User: The target is a bacterial four helix bundle protein.

Target sequence: MKDFRKLNVWQKAHELALEVYGATASFPRDEIYGLTSQIRRACVSIPANIAEGCGGQGDAEFGRFLQIAMGSASELEYHLILARELGFLKEEDSASLNKQVTEVKRMITVLIQRVKRLAVGSQPSTLRSQRSAVAESR

Starting nanobody, numbered sequentially along its chain: QVQLVESGGGLVRTGGSLRLSCAASGSINQKYKRKWYRQAPGLQREWIATIGLVSDPTYASSVEGRFTGSRENEETVYLYLNNLEPEDTAVYYCEVVLYYTGESYWGQGTQVTVSS

Predicted starting complex, target first:
Amino acid sequence: MKDFRKLNVWQKAHELALEVYGATASFPRDEIYGLTSQIRRACVSIPANIAEGCGGQGDAEFGRFLQIAMGSASELEYHLILARELGFLKEEDSASLNKQVTEVKRMITVLIQRVKRLAVGSQPSTLRSQRSAVAESR
Amino acid sequence: QVQLVESGGGLVRTGGSLRLSCAASGSINQKYKRKWYRQAPGLQREWIATIGLVSDPTYASSVEGRFTGSRENEETVYLYLNNLEPEDTAVYYCEVVLYYTGESYWGQGTQVTVSS
């Protein structure tokens, strides 16, 4: 069992969730069961799925939960666009939250790729050498 | 119920450096972030830095590259003021901002005076 609290991606996703709760506190009260509820659900789902993946066994299960977390991060990204365009988010909050969600998405992507490599861990070394040489020739 | 104590201000020559600190104490049973502000005589209070939990600090363009924020722990943050100019003369304030409610608490401030 992996301790999700030690993962940098979880720590940043958790802080992102805290930031979203703060930024949405001033949303119109009519949105309590609308956008406020949806954006908060999306942002909490990111660290929750990372944590759930840590509770299972094996890299394949961890990878599946990371993909769910990535979907929630993309949904949050859309919610932030909408909230900004409706005038609910201050410019400072919008810029900060977008930077944070982008970083979390990049970290999840790296982890997904690492999990995929572990699942295919017998890939021939010659193929890896050729792939590296192609990257360098660019 | 929240007490904030800024310290580390003083008189310094142009080009000098100072380290400000902000210690928060009291009955805060939720996570919060820290912001630094300053207020020069006769001017409005100006935001200068935000210190998150794990995210990199953010800065106002007027101080970026010269000021650096850091976190020692949940209660104490620092603001390093480098390459100070007379225009940096101000009372520097620390703010605690509660994540959920957005409620703010302020310290009494610490004076920074930069002589030419």

The structures and binding effects discussed here may be plausible, but all are computed rather than measured.

In the first round, what comes of changing the binder's lysine 33 to serine?

Reply: Lys33, in CDR1, forms a salt bridge with target Glu19. The change ranks better and becomes the baseline. Ser33 hydrogen-bonds to Glu19, while binder Lys35 gains a salt bridge to target Asp93, Tyr37 a hydrogen bond to Glu92, and Ser55 contact with Gln100. Binder Lys31 and Leu53 lose some packing. The shorter side chain probably lets the nanobody settle against a wider surface.

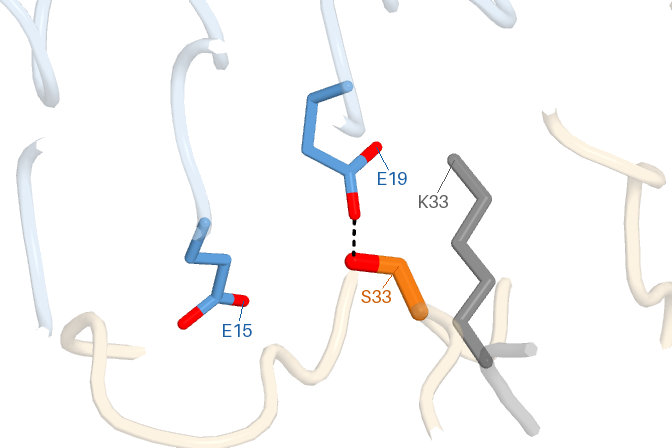
Lysine 33 to serine, with the old side chain gray, the new one orange, and target Glu15 and Glu19 blue. Dashes in these pictures mark polar contacts in a single prediction; the text goes by what most predictions agree on, which may be fewer bonds.

User: What about tyrosine 99 to arginine?

Reply: In CDR3, Tyr99 lies against target Leu18 and Glu19, hydrogen-bonds to Glu19, and shares a backbone hydrogen bond with Gly22. Arginine is predicted to impair binding, so tyrosine stays. Arg99 forms salt bridges with target Glu15 and Glu19 but stops packing against Glu19, suggesting that the ring's fit matters more than complementary charge.

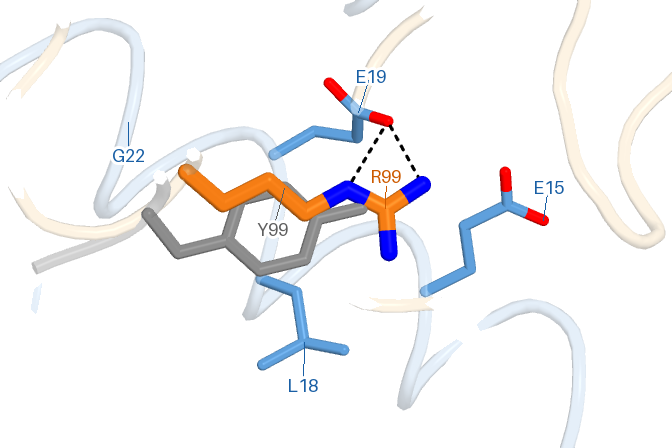
Tyrosine 99 to arginine, beside target Glu15, Leu18, Glu19 and Gly22.

User: And leucine 98 to valine?

Reply: This CDR3 leucine only grazes target Gly22. The variant ranks about the same, leaving the baseline in place. Valine makes equally little contact, which probably explains the indifference.

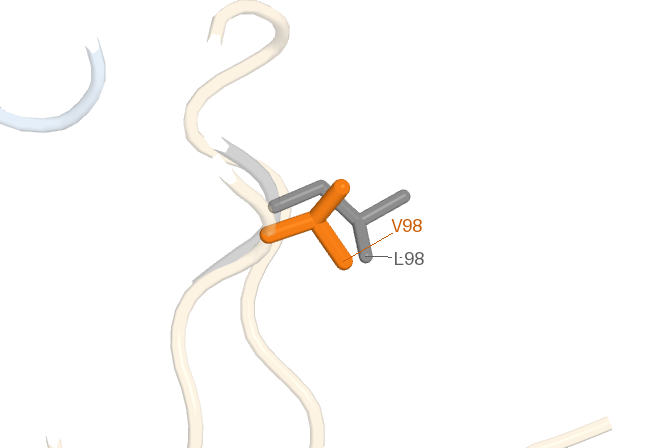
Leucine 98 to valine, with no target residue close enough to show.

User: How does threonine 58 to isoleucine fare?

Reply: Thr58, in CDR2, rests against target Ala95 and Ser96. Isoleucine ranks worse and is dropped. It touches Ser96 and Lys99 but not Ala95, and binder Pro57 loses its backbone hydrogen bond to target Lys99. The extra bulk may nudge the loop out of position.

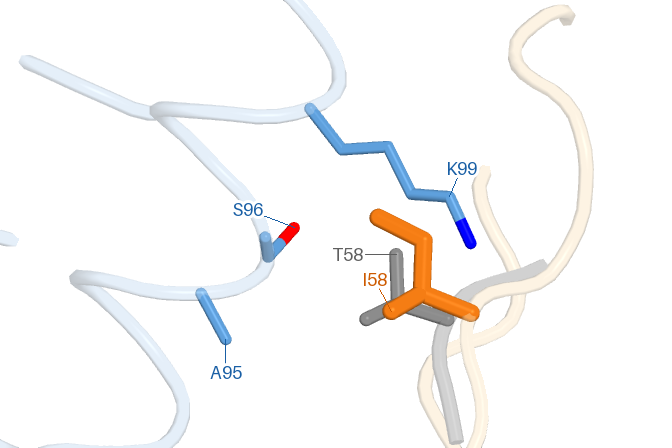
Threonine 58 to isoleucine, near target Ala95, Ser96 and Lys99.

User: What happens with leucine 53 to lysine?

Reply: Leu53, also in CDR2, hydrogen-bonds to target Glu15 through its backbone. Predicted binding is essentially unchanged, and leucine stays. Lysine keeps that bond without adding a salt bridge, so the backbone seems to do the work here.

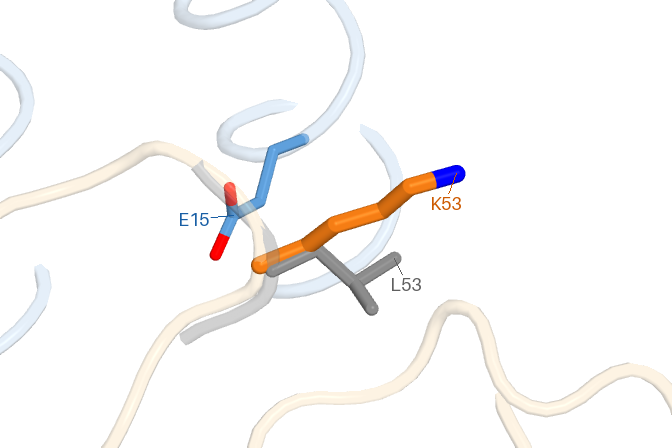
Leucine 53 to lysine, beside target Glu15.

User: And glycine 52 to leucine?

Reply: Gly52, in CDR2, makes only glancing contact with target Glu15. Leucine ranks far better and joins Ser33 in the baseline. It nestles against target Glu15, Glu19 and Gln100. Binder Thr58 also gains contact with target Lys99, while binder Ser55 leaves Gln100. Leucine probably fills space that glycine leaves empty between the helices: glutamate and glutamine have polar tips, but their carbon stems can support a hydrophobic neighbour.

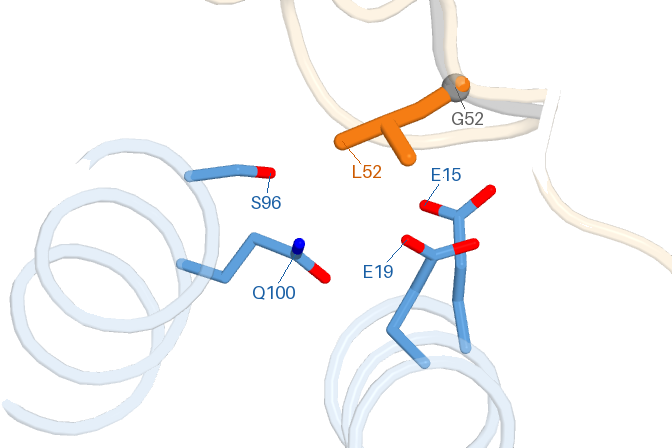
Glycine 52 to leucine, among target Glu15, Glu19, Ser96 and Gln100.

User: What about valine 54 to isoleucine together with tyrosine 100 to glutamine?

Reply: Val54, in CDR2, touches target Gln11, Lys12 and Glu15, with a backbone hydrogen bond to Glu15. Tyr100, in CDR3, has no lasting target contact in the baseline. The pair is predicted to improve binding, and both changes carry forward. Ile54 keeps the same partners, and the new glutamine finds no steady one. The contacts don't explain the gain, and neither change can be credited alone.

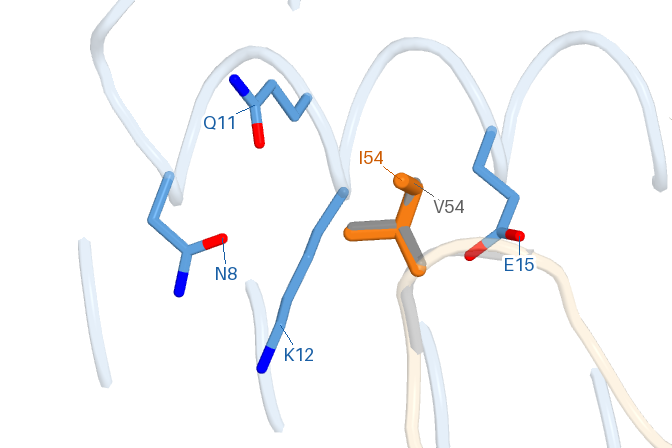
Valine 54 to isoleucine, near target Asn8, Gln11, Lys12 and Glu15.

User: On this baseline, what does serine 33 to lysine do?

Reply: Ser33 hydrogen-bonds to target Glu19. With lysine the design ranks far worse, so serine remains. Lys33 lies against Glu19 and restores the salt bridge, but binder Tyr37 loses its packing against target Glu92, and binder Trp47 and Thr58 lose theirs against Ala95. As the first round suggests, a long side chain here may hold the nanobody away from that helix.

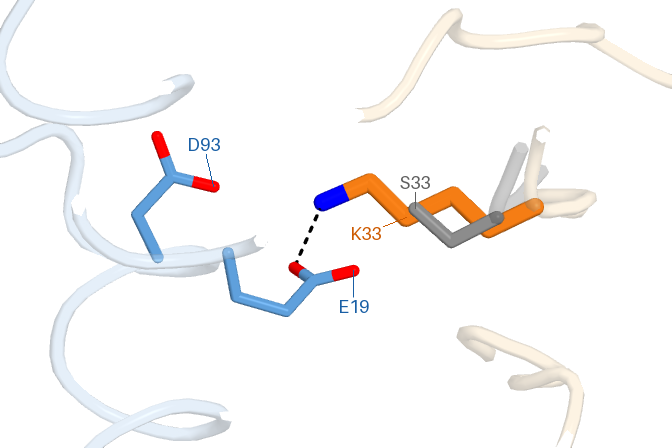
Serine 33 to lysine, with target Glu19 and Asp93.

User: How about leucine 52 to lysine?

Reply: Leu52 sits against target Glu15, Glu19 and Gln100. Lysine is predicted to impair binding severely and is not kept. It still touches Gln100 and hydrogen-bonds to target Ser96, but engages neither glutamate despite its positive charge. Packing against target Glu92 and Ala95 is lost as well. This space seems to suit a branched hydrophobic group better than a long charged one.

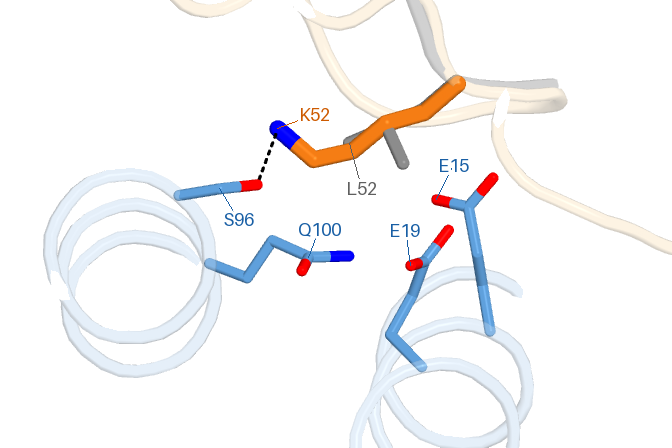
Leucine 52 to lysine, among target Glu15, Glu19, Ser96 and Gln100.

User: And leucine 52 to glutamate?

Reply: The starting point is again leucine against target Glu15, Glu19 and Gln100. Glutamate ranks far worse, and the baseline holds. The prediction yields no reliable binding arrangement, so new contacts can't be assigned. Repulsion from the two target glutamates is a plausible cause.

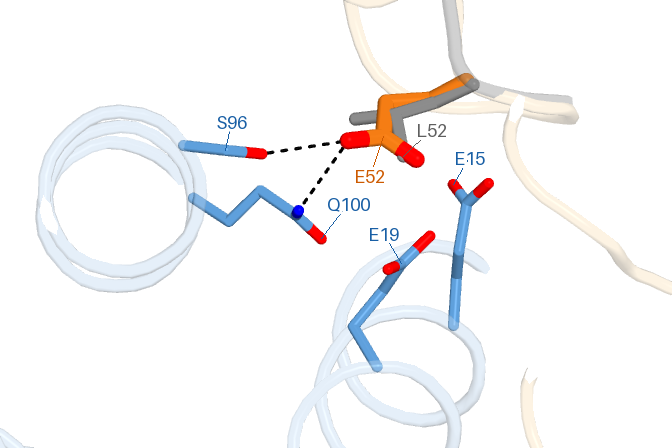
Leucine 52 to glutamate, with target Glu15, Glu19, Ser96 and Gln100.

User: What comes of tyrosine 99 to asparagine plus threonine 101 to tryptophan?

Reply: Tyr99 covers target Leu18 and Glu19 and hydrogen-bonds to the latter, while its CDR3 neighbour Thr101 just brushes target Ala25. Together the changes rank far worse and are discarded. The variant cannot be placed on the target with confidence. Losing the tyrosine ring would fit the arginine result, but the bulky tryptophan could also be responsible.

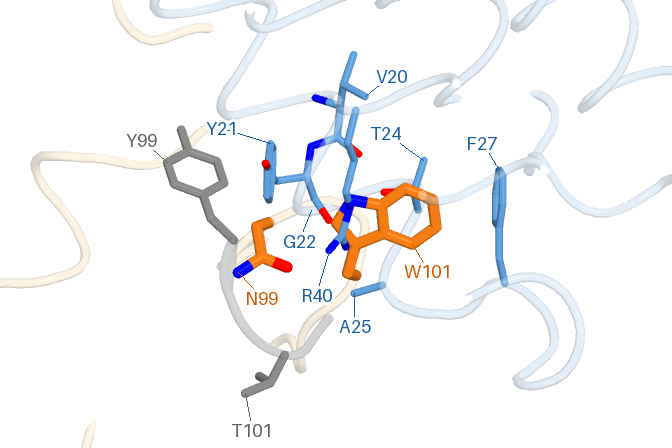
Tyrosine 99 to asparagine and threonine 101 to tryptophan, overlaid on the baseline's pose near target Tyr21, Gly22, Thr24 and Ala25.

User: What about threonine 58 to valine?

Reply: Thr58 now contacts target Ala95, Ser96 and Lys99. The ranking hardly moves, and threonine stays. Valine, similar in size and shape, keeps the same partners. Set beside the isoleucine result, this suggests that compactness matters more than threonine's hydroxyl.

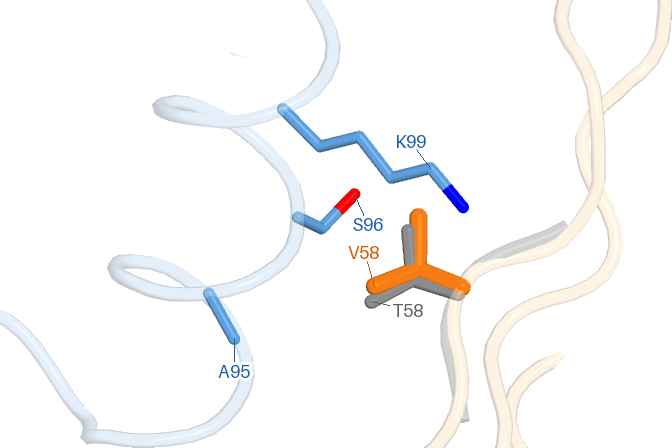
Threonine 58 to valine, beside target Ala95, Ser96 and Lys99.

User: How does aspartate 56 to arginine do?

Reply: Asp56, in CDR2, scarcely reaches target Lys99. The change is predicted to impair binding and is set aside. Arginine is just as peripheral, so direct contacts offer no explanation, though swapping a negative charge for a positive one near a lysine may be unfavourable.

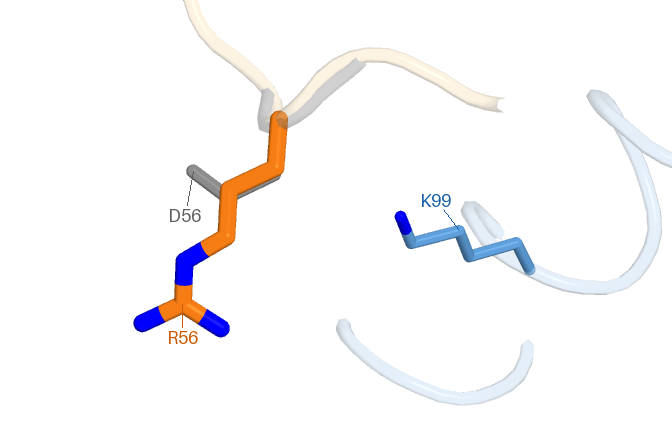
Aspartate 56 to arginine, near target Lys99.

User: And glycine 102 to tyrosine?

Reply: Gly102, in CDR3, skims target Gly22 and Ala25. Tyrosine ranks worse, so glycine is retained. The ring lies against target Tyr21, Gly22 and Ala25, and this added contact doesn't account for the decline. Perhaps the loop needs glycine's flexibility.

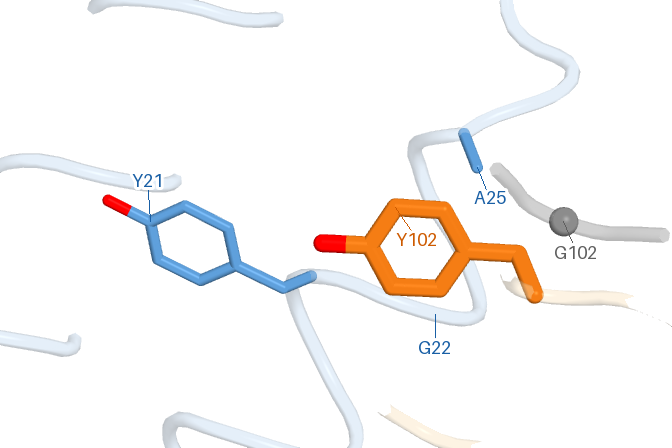
Glycine 102 to tyrosine, beside target Tyr21, Gly22 and Ala25.

User: What happens with isoleucine 54 to glutamine and serine 55 to aspartate?

Reply: Ile54 leans on target Gln11, Lys12 and Glu15. Both CDR2 residues hydrogen-bond to Glu15 through their backbones, and Ser55 does so through its hydroxyl too. The pair ranks worse, leaving the baseline intact. Gln54 keeps its predecessor's contacts, while Asp55 gains packing and a salt bridge with Lys12 but loses the side-chain bond to Glu15. An acid beside that glutamate may be costly, as may a polar residue at 54; this round can't separate them.

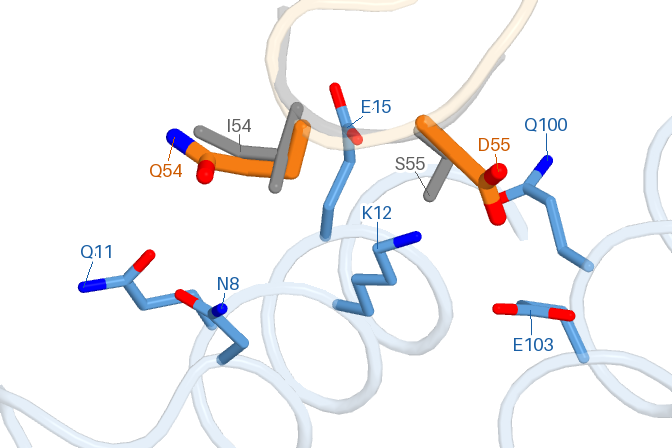
Isoleucine 54 to glutamine and serine 55 to aspartate, with target residues including Gln11, Lys12 and Glu15.

User: What about isoleucine 54 to methionine with threonine 58 to proline?

Reply: Ile54 meets target Gln11, Lys12 and Glu15, and Thr58 meets target Ala95, Ser96 and Lys99. This combination is predicted to impair binding and is not adopted. Met54 preserves the contacts, but Pro58 loses Ala95. Target Lys99 trades its hydrogen bond with the backbone of binder Pro57 for one with that of Tyr59, and gains a salt bridge to binder Glu64. Proline may reshape the loop, although methionine could contribute to the decline.

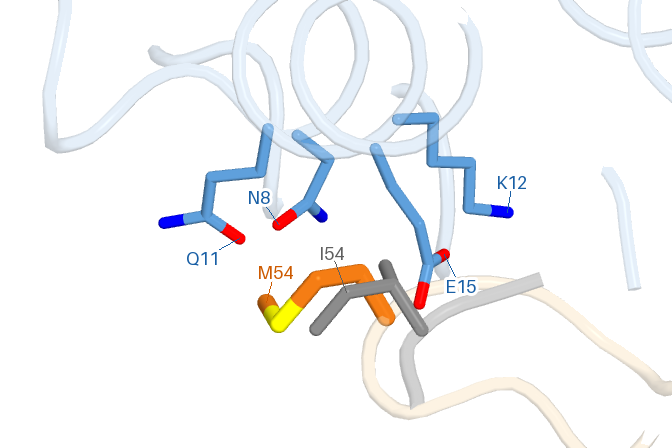
Isoleucine 54 to methionine, near target Asn8, Gln11, Lys12 and Glu15.

User: Which design comes out best overall?

Reply: The one combining lysine 33 to serine, glycine 52 to leucine, valine 54 to isoleucine and tyrosine 100 to glutamine. It ranks far better than the start, and its interface is predicted with confidence.

Final sequence: QVQLVESGGGLVRTGGSLRLSCAASGSINQKYSRKWYRQAPGLQREWIATILLISDPTYASSVEGRFTGSRENEETVYLYLNNLEPEDTAVYYCEVVLYQTGESYWGQGTQVTVSS

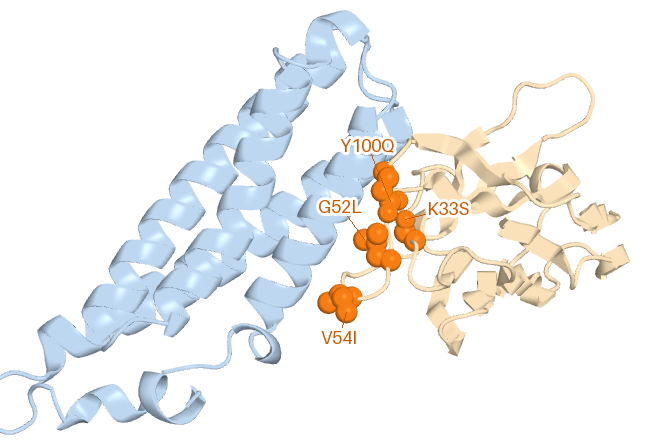
The final complex, with the target pale blue, the binder pale orange, and side chains that differ from the start as orange spheres.

User: So what does this target want from a binder?

Reply: The predictions favor a close fit across two helical stretches, Gln11 to Glu19 and Glu92 to Gln100. On the binder, that means hydrophobic leucine at 52 spanning both, and a small serine at 33 bonding to target Glu19. The backbone of 53 to 55 and the Ser55 hydroxyl hold target Glu15, with binder Ile54 packed alongside. Tyrosine suits 99, and compact threonine or valine suits 58. Binder Lys35, Tyr37, Trp47, Thr50 and Pro57 complete the contact with the second stretch.

The predictions argue against glycine or a charged residue at 52, lysine at 33, arginine at 56 or 99, and extra bulk at 58 or 102. Although the site is rich in acidic residues, added salt bridges appear not to make up for lost packing.